User: The target is the ribonuclease P protein component from an unclassified member of the Armatimonadota.
Target sequence: MLPSASRLKHKSGFAAVYAKGRSCATDLVVVYASRNRTSITRIGFSVSRKVGRAVERNRTKRVLREAMRRMLAELAGGYDLVVIARPPAANASFSDIRASLRTLLRRSGVLKGGRDS
Starting binder sequence: HREHREKLEELKRLVDEVVEKFEKRDELDSEEFDDIIDEFLDIFVLFDKQREKLERERGGRELREKLEKALRVLEQAFYQFLQKFGDDDDDYDQ

Predicted structure:
């Protein structure tokens, strides 16, 4: 779904984002954003265990990946992002999750050319 | 005004409370870890809701700056928690 180059793949990458990044949240998701030293934006996903069992968590993670994949062309390069699903995300529509993510990406300054739209 | 200052102190208190649950612990079981994670996430939402309220109000710049400073304390606490207790396998993509 997401290209491999756009994935944040390692615990150390997640840790760096948590250490240096800035957070914003809706009732459904939390997004951390941090500048990286490259031209590529990378995205990691985390799901609260209270979303449910492994099947439900994997489904929720796939929904988050698809939402971010569809917005990938709209993202500025050079950010490491961690997207965390909160328990209500398990039962939220794709449209609501996408709207939450877009709102948070705009607040984080990650959307191309739409910093104050 | 006084309402927003009181809310900021409440948020700082929630941060102190979540930190107290782990700062002197060497180990947490899986349920304790999950509960603390979700408490952090709940507090992040509360900060963001308060940010929205202050952004809609005129003259709230000082309070917004104080809120953001308190949020950075929460963010640092979450980082420290994950460094000490976080598990490599659960929530990362490969």
């Amino acid at each position: 779904m997401l290209p491999s180059a756009s994935r944040l793949k390692h615990k150390s990458g997640f840790a760096a984002v948590y250490a240096k990044g800035r957070s914003c949240a809706t009732d459904l998701v939390v997004v951390y954003a941090s500048r990286n030293r490259t031209s590529i934006t990378r995205i990691g996903f985390s799901v609260s265990r209270k979303v449910g069992r492994a099947v439900e968590r994997n489904r929720t993670k796939r929904v988050l990946r698809e939402a971010m994949r569809r917005m990938l062309a709209e993202l500025a390069g050079g950010y490491d992002l961690v997207v965390i699903a909160r328990p209500p995300a398990a039962n939220a529509s794709f449209s609501d999750i996408r709207a939450s993510l877009r709102t948070l990406l705009r607040r984080s300054g990650v959307l191309k050319g739409g910093r104050d739209s | 005004h006084r309402e927003h200052r009181e809310k900021l102190e409440e948020l700082k208190r929630l941060v102190d409370e979540v930190v107290e649950k782990f700062e002197k612990r060497d180990e947490l079981d899986s349920e304790e870890f999950d509960d603390i994670i979700d408490e952090f996430l709940d507090i992040f939402v509360l900060f963001d809701k308060q940010r929205e309220k202050l952004e809609r109000e005129r003259g709230g710049r000082e309070l917004r700056e104080k809120l953001e400073k308190a949020l950075r304390v929460l963010e640092q606490a979450f980082y420290q928690f994950l460094q000490k207790f976080g598990d490599d396998d659960d929530d990362y993509d490969q």
Structures and binding changes alike come from a computational model that predicts interfaces and scores them; nothing here is measured. The first mutation is Asp93Met, in the loop at the binder's C-terminal end. What does it do?

Model: The modelled interaction gets much weaker, so the starting design remains the current lead. Asp93 forms a salt bridge with the target's Arg65. Methionine has no charge to offer that arginine, which may be part of the problem, but the model no longer settles on a trustworthy placement for the binder, so there are no new contacts to read.

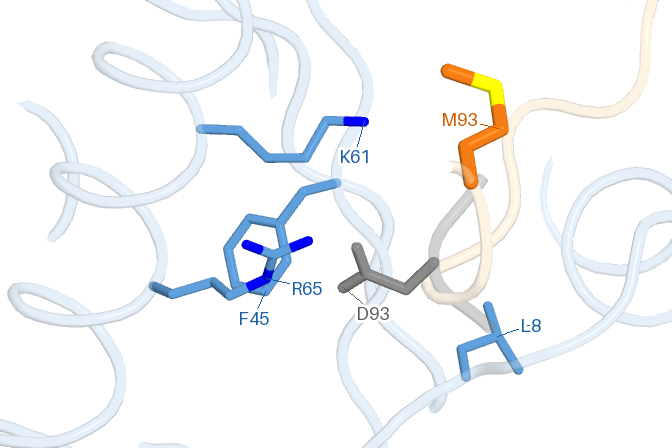
Asp93Met, with the old side chain in gray, the new one in orange and target residues including Lys61 and Arg65 in blue, the mutated binder being laid onto the earlier pose. These views use one predicted model apiece and draw its polar contacts as dashes; the discussion ignores those that don't recur across predictions.

User: Next is Asp35Asn, in the binder's second helix. Asp35 makes a salt bridge with the target's Lys50. What happens when its charge is removed?

Model: The modelled interaction gets stronger, and Asp35Asn is carried forward in the new current lead. Asn35 still reaches Lys50, now through a hydrogen bond. That shows the amide can suit this lysine, but not why it should beat a salt bridge. The C-terminal loop shifts as well: Asp90 gains a hydrogen bond to Ser46 and Asp91 a salt bridge with Arg7, while Asp93 lets go of Arg65. The contacts don't say which of these changes matters.

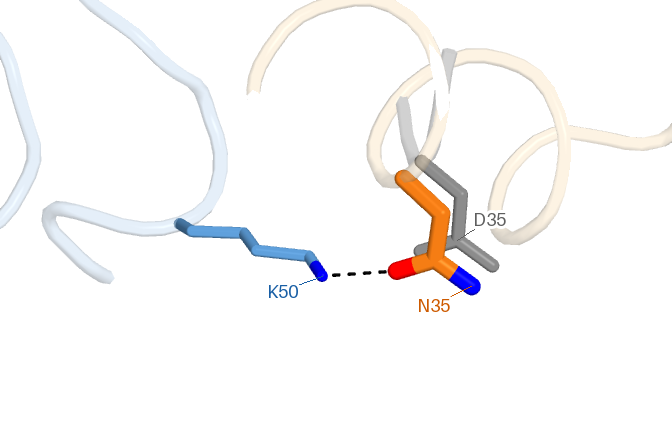
Asp35Asn beside the target's Lys50.

User: On that lead, Tyr79Glu changes a residue in the third helix. How does it fare?

Model: The modelled interaction gets much weaker, and the mutation is dropped. Tyr79 lays its aromatic ring against the target's Ala15, Tyr18 and Ala19. Glutamate brings a negative charge and no ring to a spot that offers mostly nonpolar surface, a plausible reason for the loss. The model finds no dependable pose for this design, so whatever Glu79 might touch stays unknown.

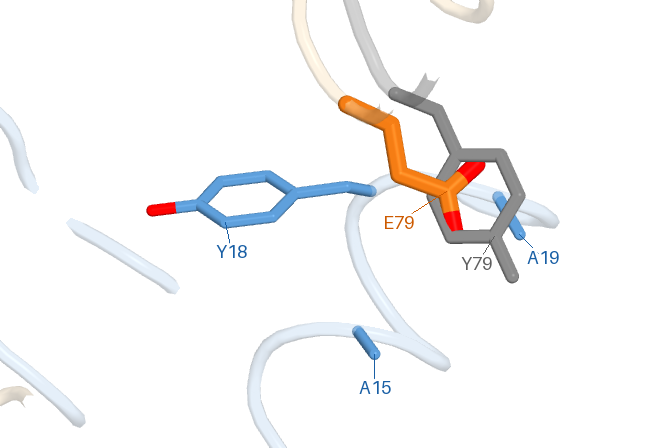
Tyr79Glu near the target's Ala15, Tyr18 and Ala19.

User: Asp48Glu keeps the acid and lengthens the side chain by one carbon. Asp48 is in the second helix. Is that a safe exchange?

Model: Not on this lead: the modelled interaction gets much weaker, and Asp48 stays. The aspartate does several jobs at once, packing on Cys24 and Ala25, hydrogen-bonding to the backbone of Ala25 and pairing with the positive charge of Arg107. The extra length may upset that combination, though with no reliable pose for the glutamate version, this is only a guess.

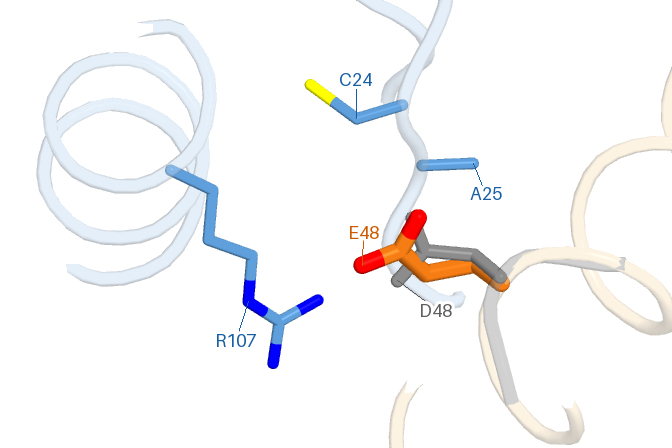
Asp48Glu laid onto the earlier pose, with the target's Cys24, Ala25 and Arg107.

User: Phe44Tyr is also in the second helix, and it adds only a hydroxyl group to the ring. What is the result?

Model: The modelled interaction gets much weaker, so phenylalanine is retained. Phe44 packs on the target's Ser23 and Tyr32. One possible reading is that a polar hydroxyl is unwelcome where the bare ring packs. The predicted complex loses its definition, however, so no contact confirms it.

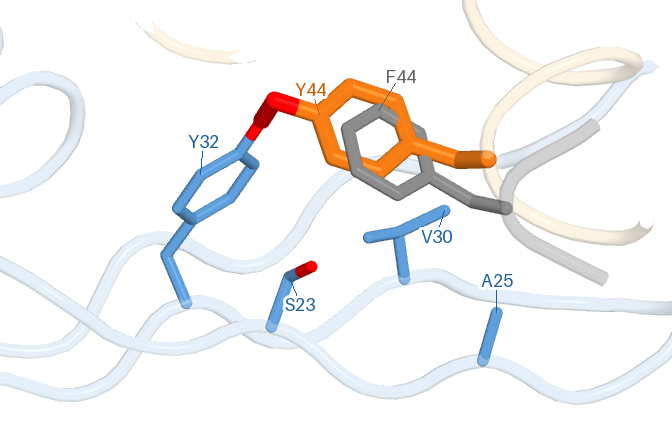
Phe44Tyr among the target's Ser23, Ala25, Val30 and Tyr32.

User: Asp42Val replaces an acid in the same helix with a nonpolar side chain. What does the model predict?

Model: A much weaker modelled interaction, and the current lead is unchanged. Asp42 forms a salt bridge with the target's Arg86. Valine cannot answer a positive charge, so losing that pairing probably contributes. The model is again unsure where the binder sits, and no replacement contact can be described.

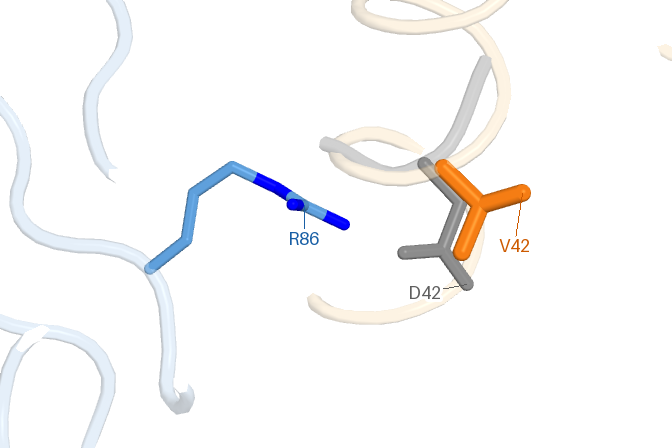
Asp42Val laid onto the earlier pose, beside the target's Arg86.

User: Glu68Asp is in the third helix and makes an acidic side chain shorter. In the current lead, Glu68 has no lasting contact with the target. Does the change matter?

Model: It does: the modelled interaction gets stronger, and Glu68Asp joins Asp35Asn in the current lead. Asp68 forms a salt bridge with the target's Arg22, and the binder's Glu75 gains one with the same arginine. More negative charge around Arg22 is a reasonable explanation. The gain has a price, since Asp38 stops packing on Pro87 and Asp91 loses its salt bridge with Arg7.

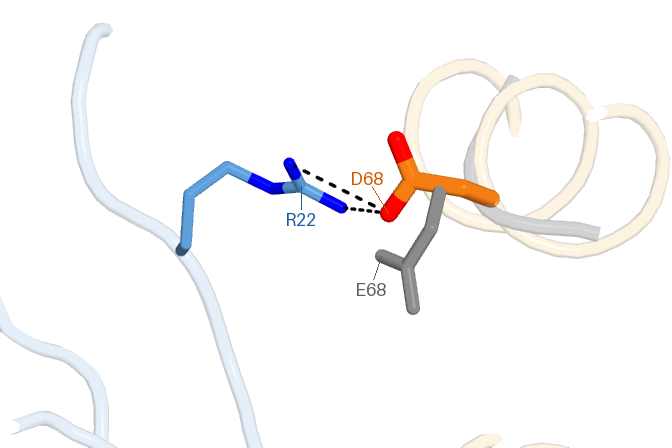
Glu68Asp and the target's Arg22.

User: Position 44 comes up again on this lead, now as Phe44Ala. What follows from cutting the ring away?

Model: The modelled interaction gets much weaker, and Phe44 stays. The phenylalanine still packs on Ser23 and Tyr32 here, and alanine is too small to fill the same space, which may be why the design suffers. The prediction yields no pose worth interpreting.

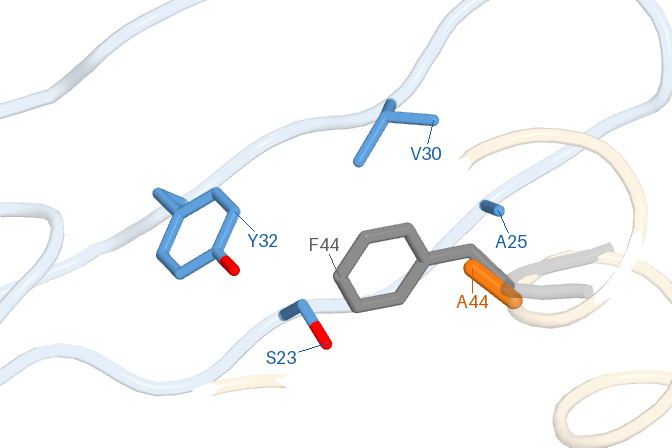
Phe44Ala laid onto the earlier pose, with the target's Ser23, Ala25, Val30 and Tyr32.

User: Leu71His puts a polar ring in the third helix, where Leu71 only grazes Arg22 and Ser23. What does it change?

Model: Almost nothing: the modelled interaction holds steady, and the mutation isn't adopted. His71 picks up a hydrogen bond to the target's Ser23, but that new contact brings no predicted gain. One added polar contact may simply count for little here.

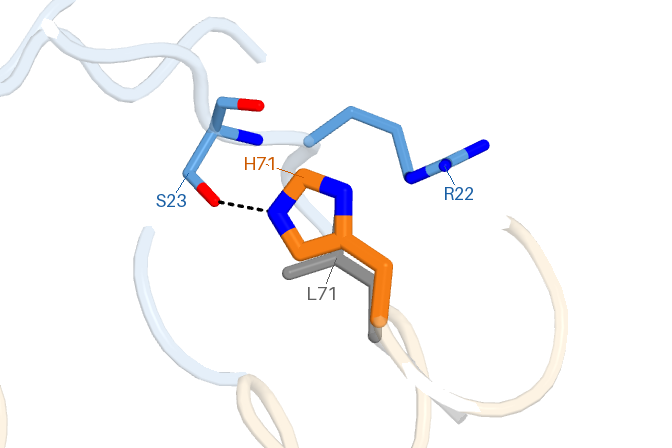
Leu71His near the target's Arg22 and Ser23.

User: Ile37Phe enlarges a nonpolar side chain in the second helix. Ile37 has no steady contact with the target in the current lead. What does the larger one do?

Model: The modelled interaction gets stronger, and Ile37Phe is carried forward with Asp35Asn and Glu68Asp. Phe37 packs on the target's Ser48 and Ile84, which isoleucine doesn't reach in any lasting way. The likely reason is size: the aromatic ring covers more surface, including the nonpolar side chain of Ile84.

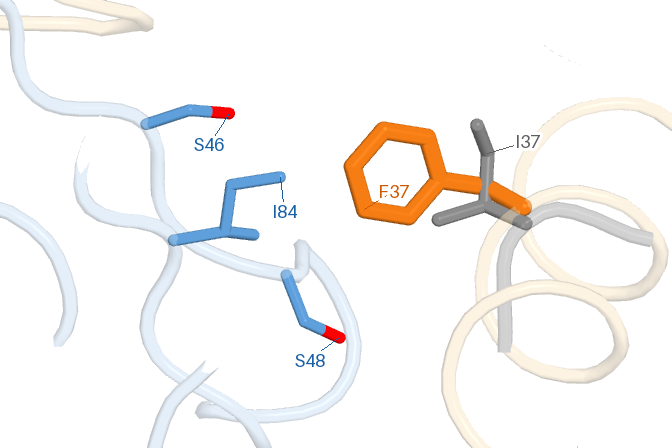
Ile37Phe by the target's Ser46, Ser48 and Ile84.

User: With Phe37 in place, Phe44Ala is tried once more. What does the model say now?

Model: This time the modelled interaction is about level with the current lead, which stays as it is. Ala44 only grazes Ala25, so the packing on Ser23 and Tyr32 is gone. Elsewhere, Leu41 begins to pack on Val30, Gln76 hydrogen-bonds to the backbone of Ala19, and Arg51 no longer sits close to the like-charged Arg107. These shifts may offset the missing ring.

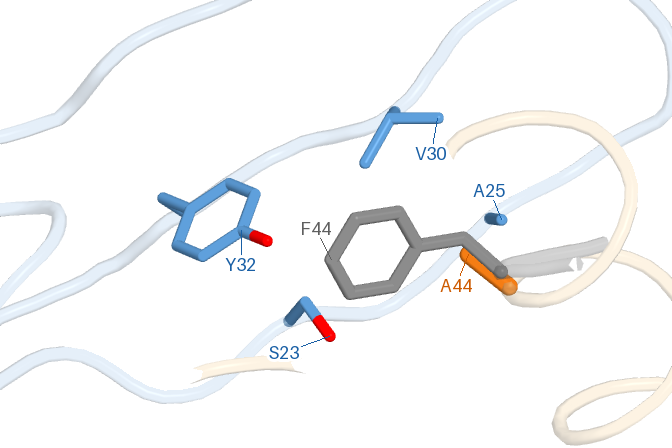
Phe44Ala on the newer lead, with the target's Ser23, Ala25, Val30 and Tyr32.

User: Asp38Gln, in the second helix, trades an acid for a longer, neutral amide. How does that turn out?

Model: The modelled interaction gets weaker, and Asp38 is kept. The aspartate hydrogen-bonds to the target's Ser48 and packs on Lys50 and Pro87. Gln38 keeps the packing but loses the hydrogen bond, and it has no negative charge to set near Lys50. Either loss could contribute. Glu52 also stops packing on Arg107, so position 38 may not account for everything.

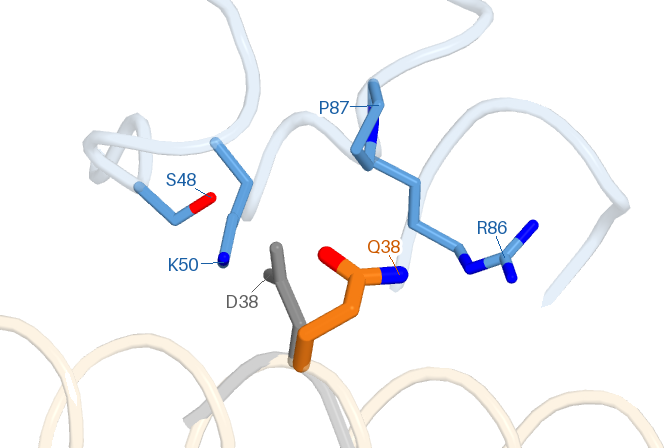
Asp38Gln near the target's Ser48, Lys50, Arg86 and Pro87.

User: Asp93Met returns on the current lead, where Asp93 does no more than brush Lys61. What happens now?

Model: The modelled interaction stays about the same, and the mutation isn't taken up. Met93 has no lasting contact with the target. Since Asp93 no longer holds the Arg65 salt bridge it had in the starting design, there is less to lose, which fits the milder result. Glu52's packing on Arg107 disappears too, without a visible penalty.

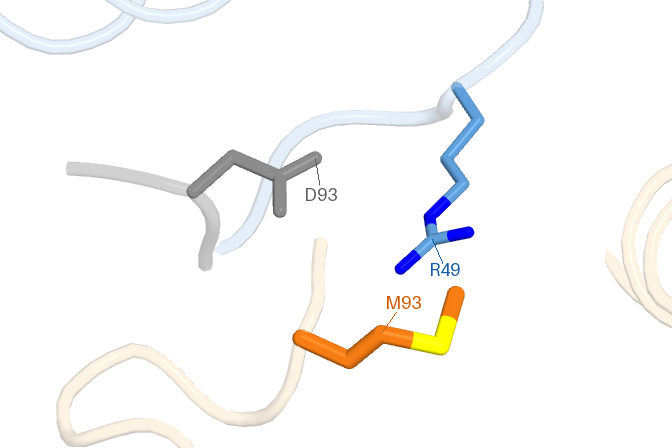
Asp93Met with the old binder laid onto the new pose, and the target's Arg49.

User: Leu82Arg puts a long, positively charged side chain near the end of the third helix. Leu82 packs on the target's Tyr18. What is the effect?

Model: There is no real change in the modelled interaction, and Leu82 stays in the lead. Arg82 also packs on Tyr18, so the main contact survives the exchange. In the loop beyond, Asp87 packs on Lys11 and forms a salt bridge with it, while the backbone of Asp89 hydrogen-bonds to Ser46. Those extras don't add up to a predicted gain, and the contacts don't show why.

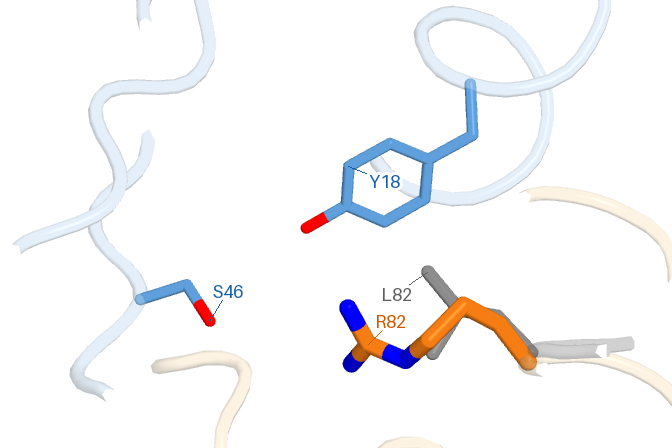
Leu82Arg with the target's Tyr18 and Ser46.

User: Asp90Gly strips the side chain from a residue in the C-terminal loop. What does the prediction show?

Model: The modelled interaction is essentially unchanged, and the mutation is left out. Asp90 has no steady contact in the current lead, and Gly90 merely grazes the target's Phe45. With so little contact on either side of the change, a flat result is unsurprising.

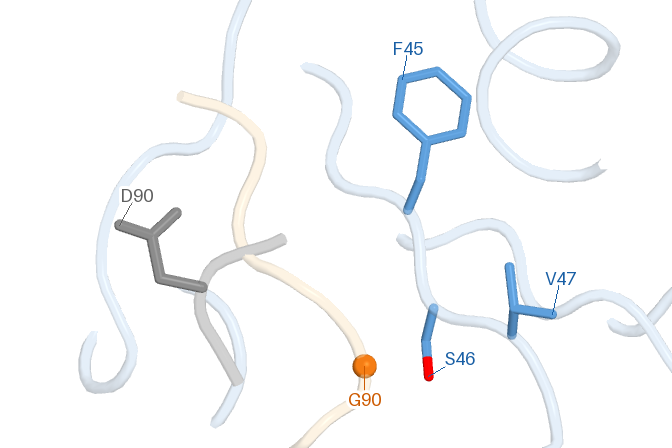
Asp90Gly with the old binder laid onto the new pose, near the target's Phe45, Ser46 and Val47.

User: Asp48Val revisits the second helix, this time removing the acid altogether. What does the model make of it?

Model: The modelled interaction gets much weaker, and Asp48 remains. On this lead the aspartate packs on Ala25, hydrogen-bonds to that residue's backbone and forms a salt bridge with Arg107. Valine can provide neither the hydrogen bond nor the charge, which probably explains much of the loss. No confident arrangement emerges to show what else changes.

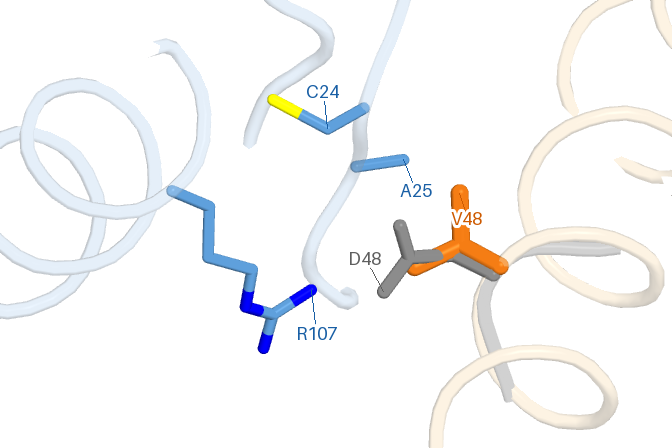
Asp48Val laid onto the earlier pose, with the target's Cys24, Ala25 and Arg107.

User: Glu52Tyr is one turn further along that helix. Glu52 packs on Arg107 and forms a salt bridge with it. What does an aromatic residue do instead?

Model: It leaves the modelled interaction about where it was, so Glu52 is retained. Tyr52 only skims Arg107, and the salt bridge is gone. Asp48 also pairs with that arginine in the current lead, which may be why the loss at position 52 is tolerated.

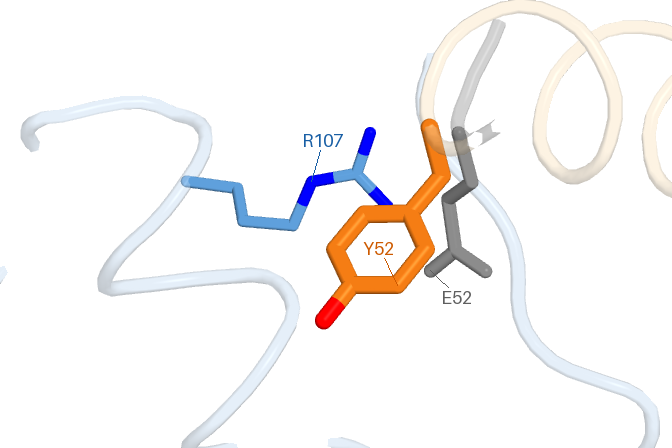
Glu52Tyr beside the target's Arg107.

User: Asp89Trp places a large aromatic side chain in the C-terminal loop, where Asp89 has no lasting contact. Does it find a partner?

Model: It finds one, but the modelled interaction doesn't move appreciably, and the lead stands. Trp89 packs on the target's Tyr18, while Glu52 ceases to pack on Arg107. The new contact and the lost one may roughly cancel.

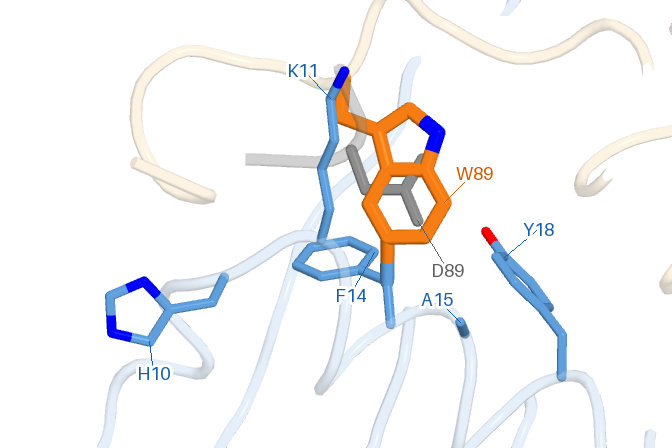
Asp89Trp around the target's His10, Lys11, Phe14, Ala15 and Tyr18.

User: Asp48Glu is tested again, now with Phe37 and Asp68 present. What is the outcome?

Model: The modelled interaction is about equal to the lead's, and Asp48 stays. Glu48 keeps the packing on Ala25, the hydrogen bond to its backbone and the salt bridge with Arg107, and it also packs on Cys24. Preserving the acid's contacts is a sensible reason for the even result. Nearby, Arg51 moves from one like-charged neighbor, Arg107, to another, Arg22, and Asp91 packs on Phe45.

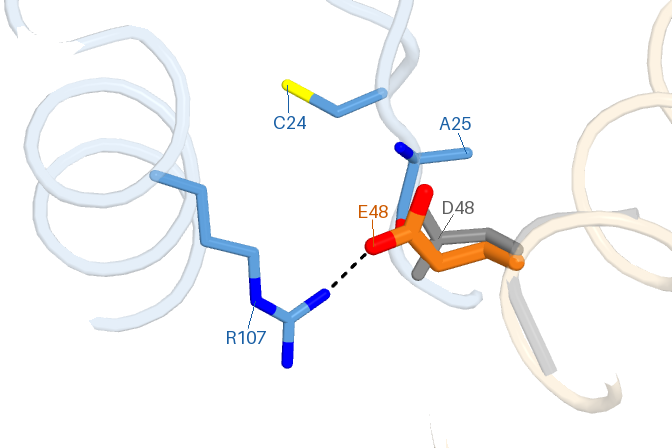
Asp48Glu on the newer lead, with the target's Cys24, Ala25 and Arg107.

User: Which design is best overall, then?

Model: It is the current lead, which carries Asp35Asn, Glu68Asp and Ile37Phe. Its modelled interaction is far stronger than the starting design's, and its interface is predicted with confidence.
Final binder sequence: HREHREKLEELKRLVDEVVEKFEKRDELDSEEFDNIFDEFLDIFVLFDKQREKLERERGGRELREKLDKALRVLEQAFYQFLQKFGDDDDDYDQ

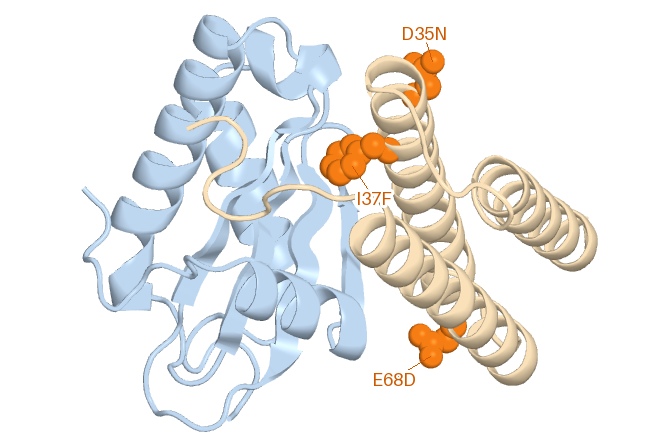
The whole final complex, with the target in pale blue, the binder in pale orange and the side chains that differ from the start shown as orange spheres.

User: What does this target seem to want from a binder?

Model: The predictions favor two neighboring helices that combine acids for the target's positive charges with rings for its nonpolar patches.

In the second helix, Asp48 is the clearest case for an acid: valine is much worse, while glutamate fails on an early lead but matches aspartate on the final one. Asp42 opposite Arg86 also looks important, since valine there is much worse. Asp38 is better kept than changed to glutamine. Not every acid is favored, though: at position 35, facing Lys50, asparagine does better than aspartate, for reasons the contacts leave open. The salt bridge from Glu52 to Arg107 appears dispensable. In the third helix, Asp68 is preferred over glutamate and, with Glu75, meets Arg22.

For the rings, Phe37 over Ser48 and Ile84 is a predicted improvement on isoleucine, and Tyr79 against Ala15, Tyr18 and Ala19 shouldn't become an acid. Phe44 is less certain. Tyrosine and alanine are both much worse on earlier leads, yet alanine is tolerated once Phe37 is present; tyrosine isn't retested there.

The C-terminal loop matters less in the final background, where changes at 89, 90 and 93 have little effect. What the predictions advise against is removing the acid at 42 or 48, or putting a charge in place of the ring at 79. They also suggest retesting a mutation when the lead changes, because the same one can fare differently.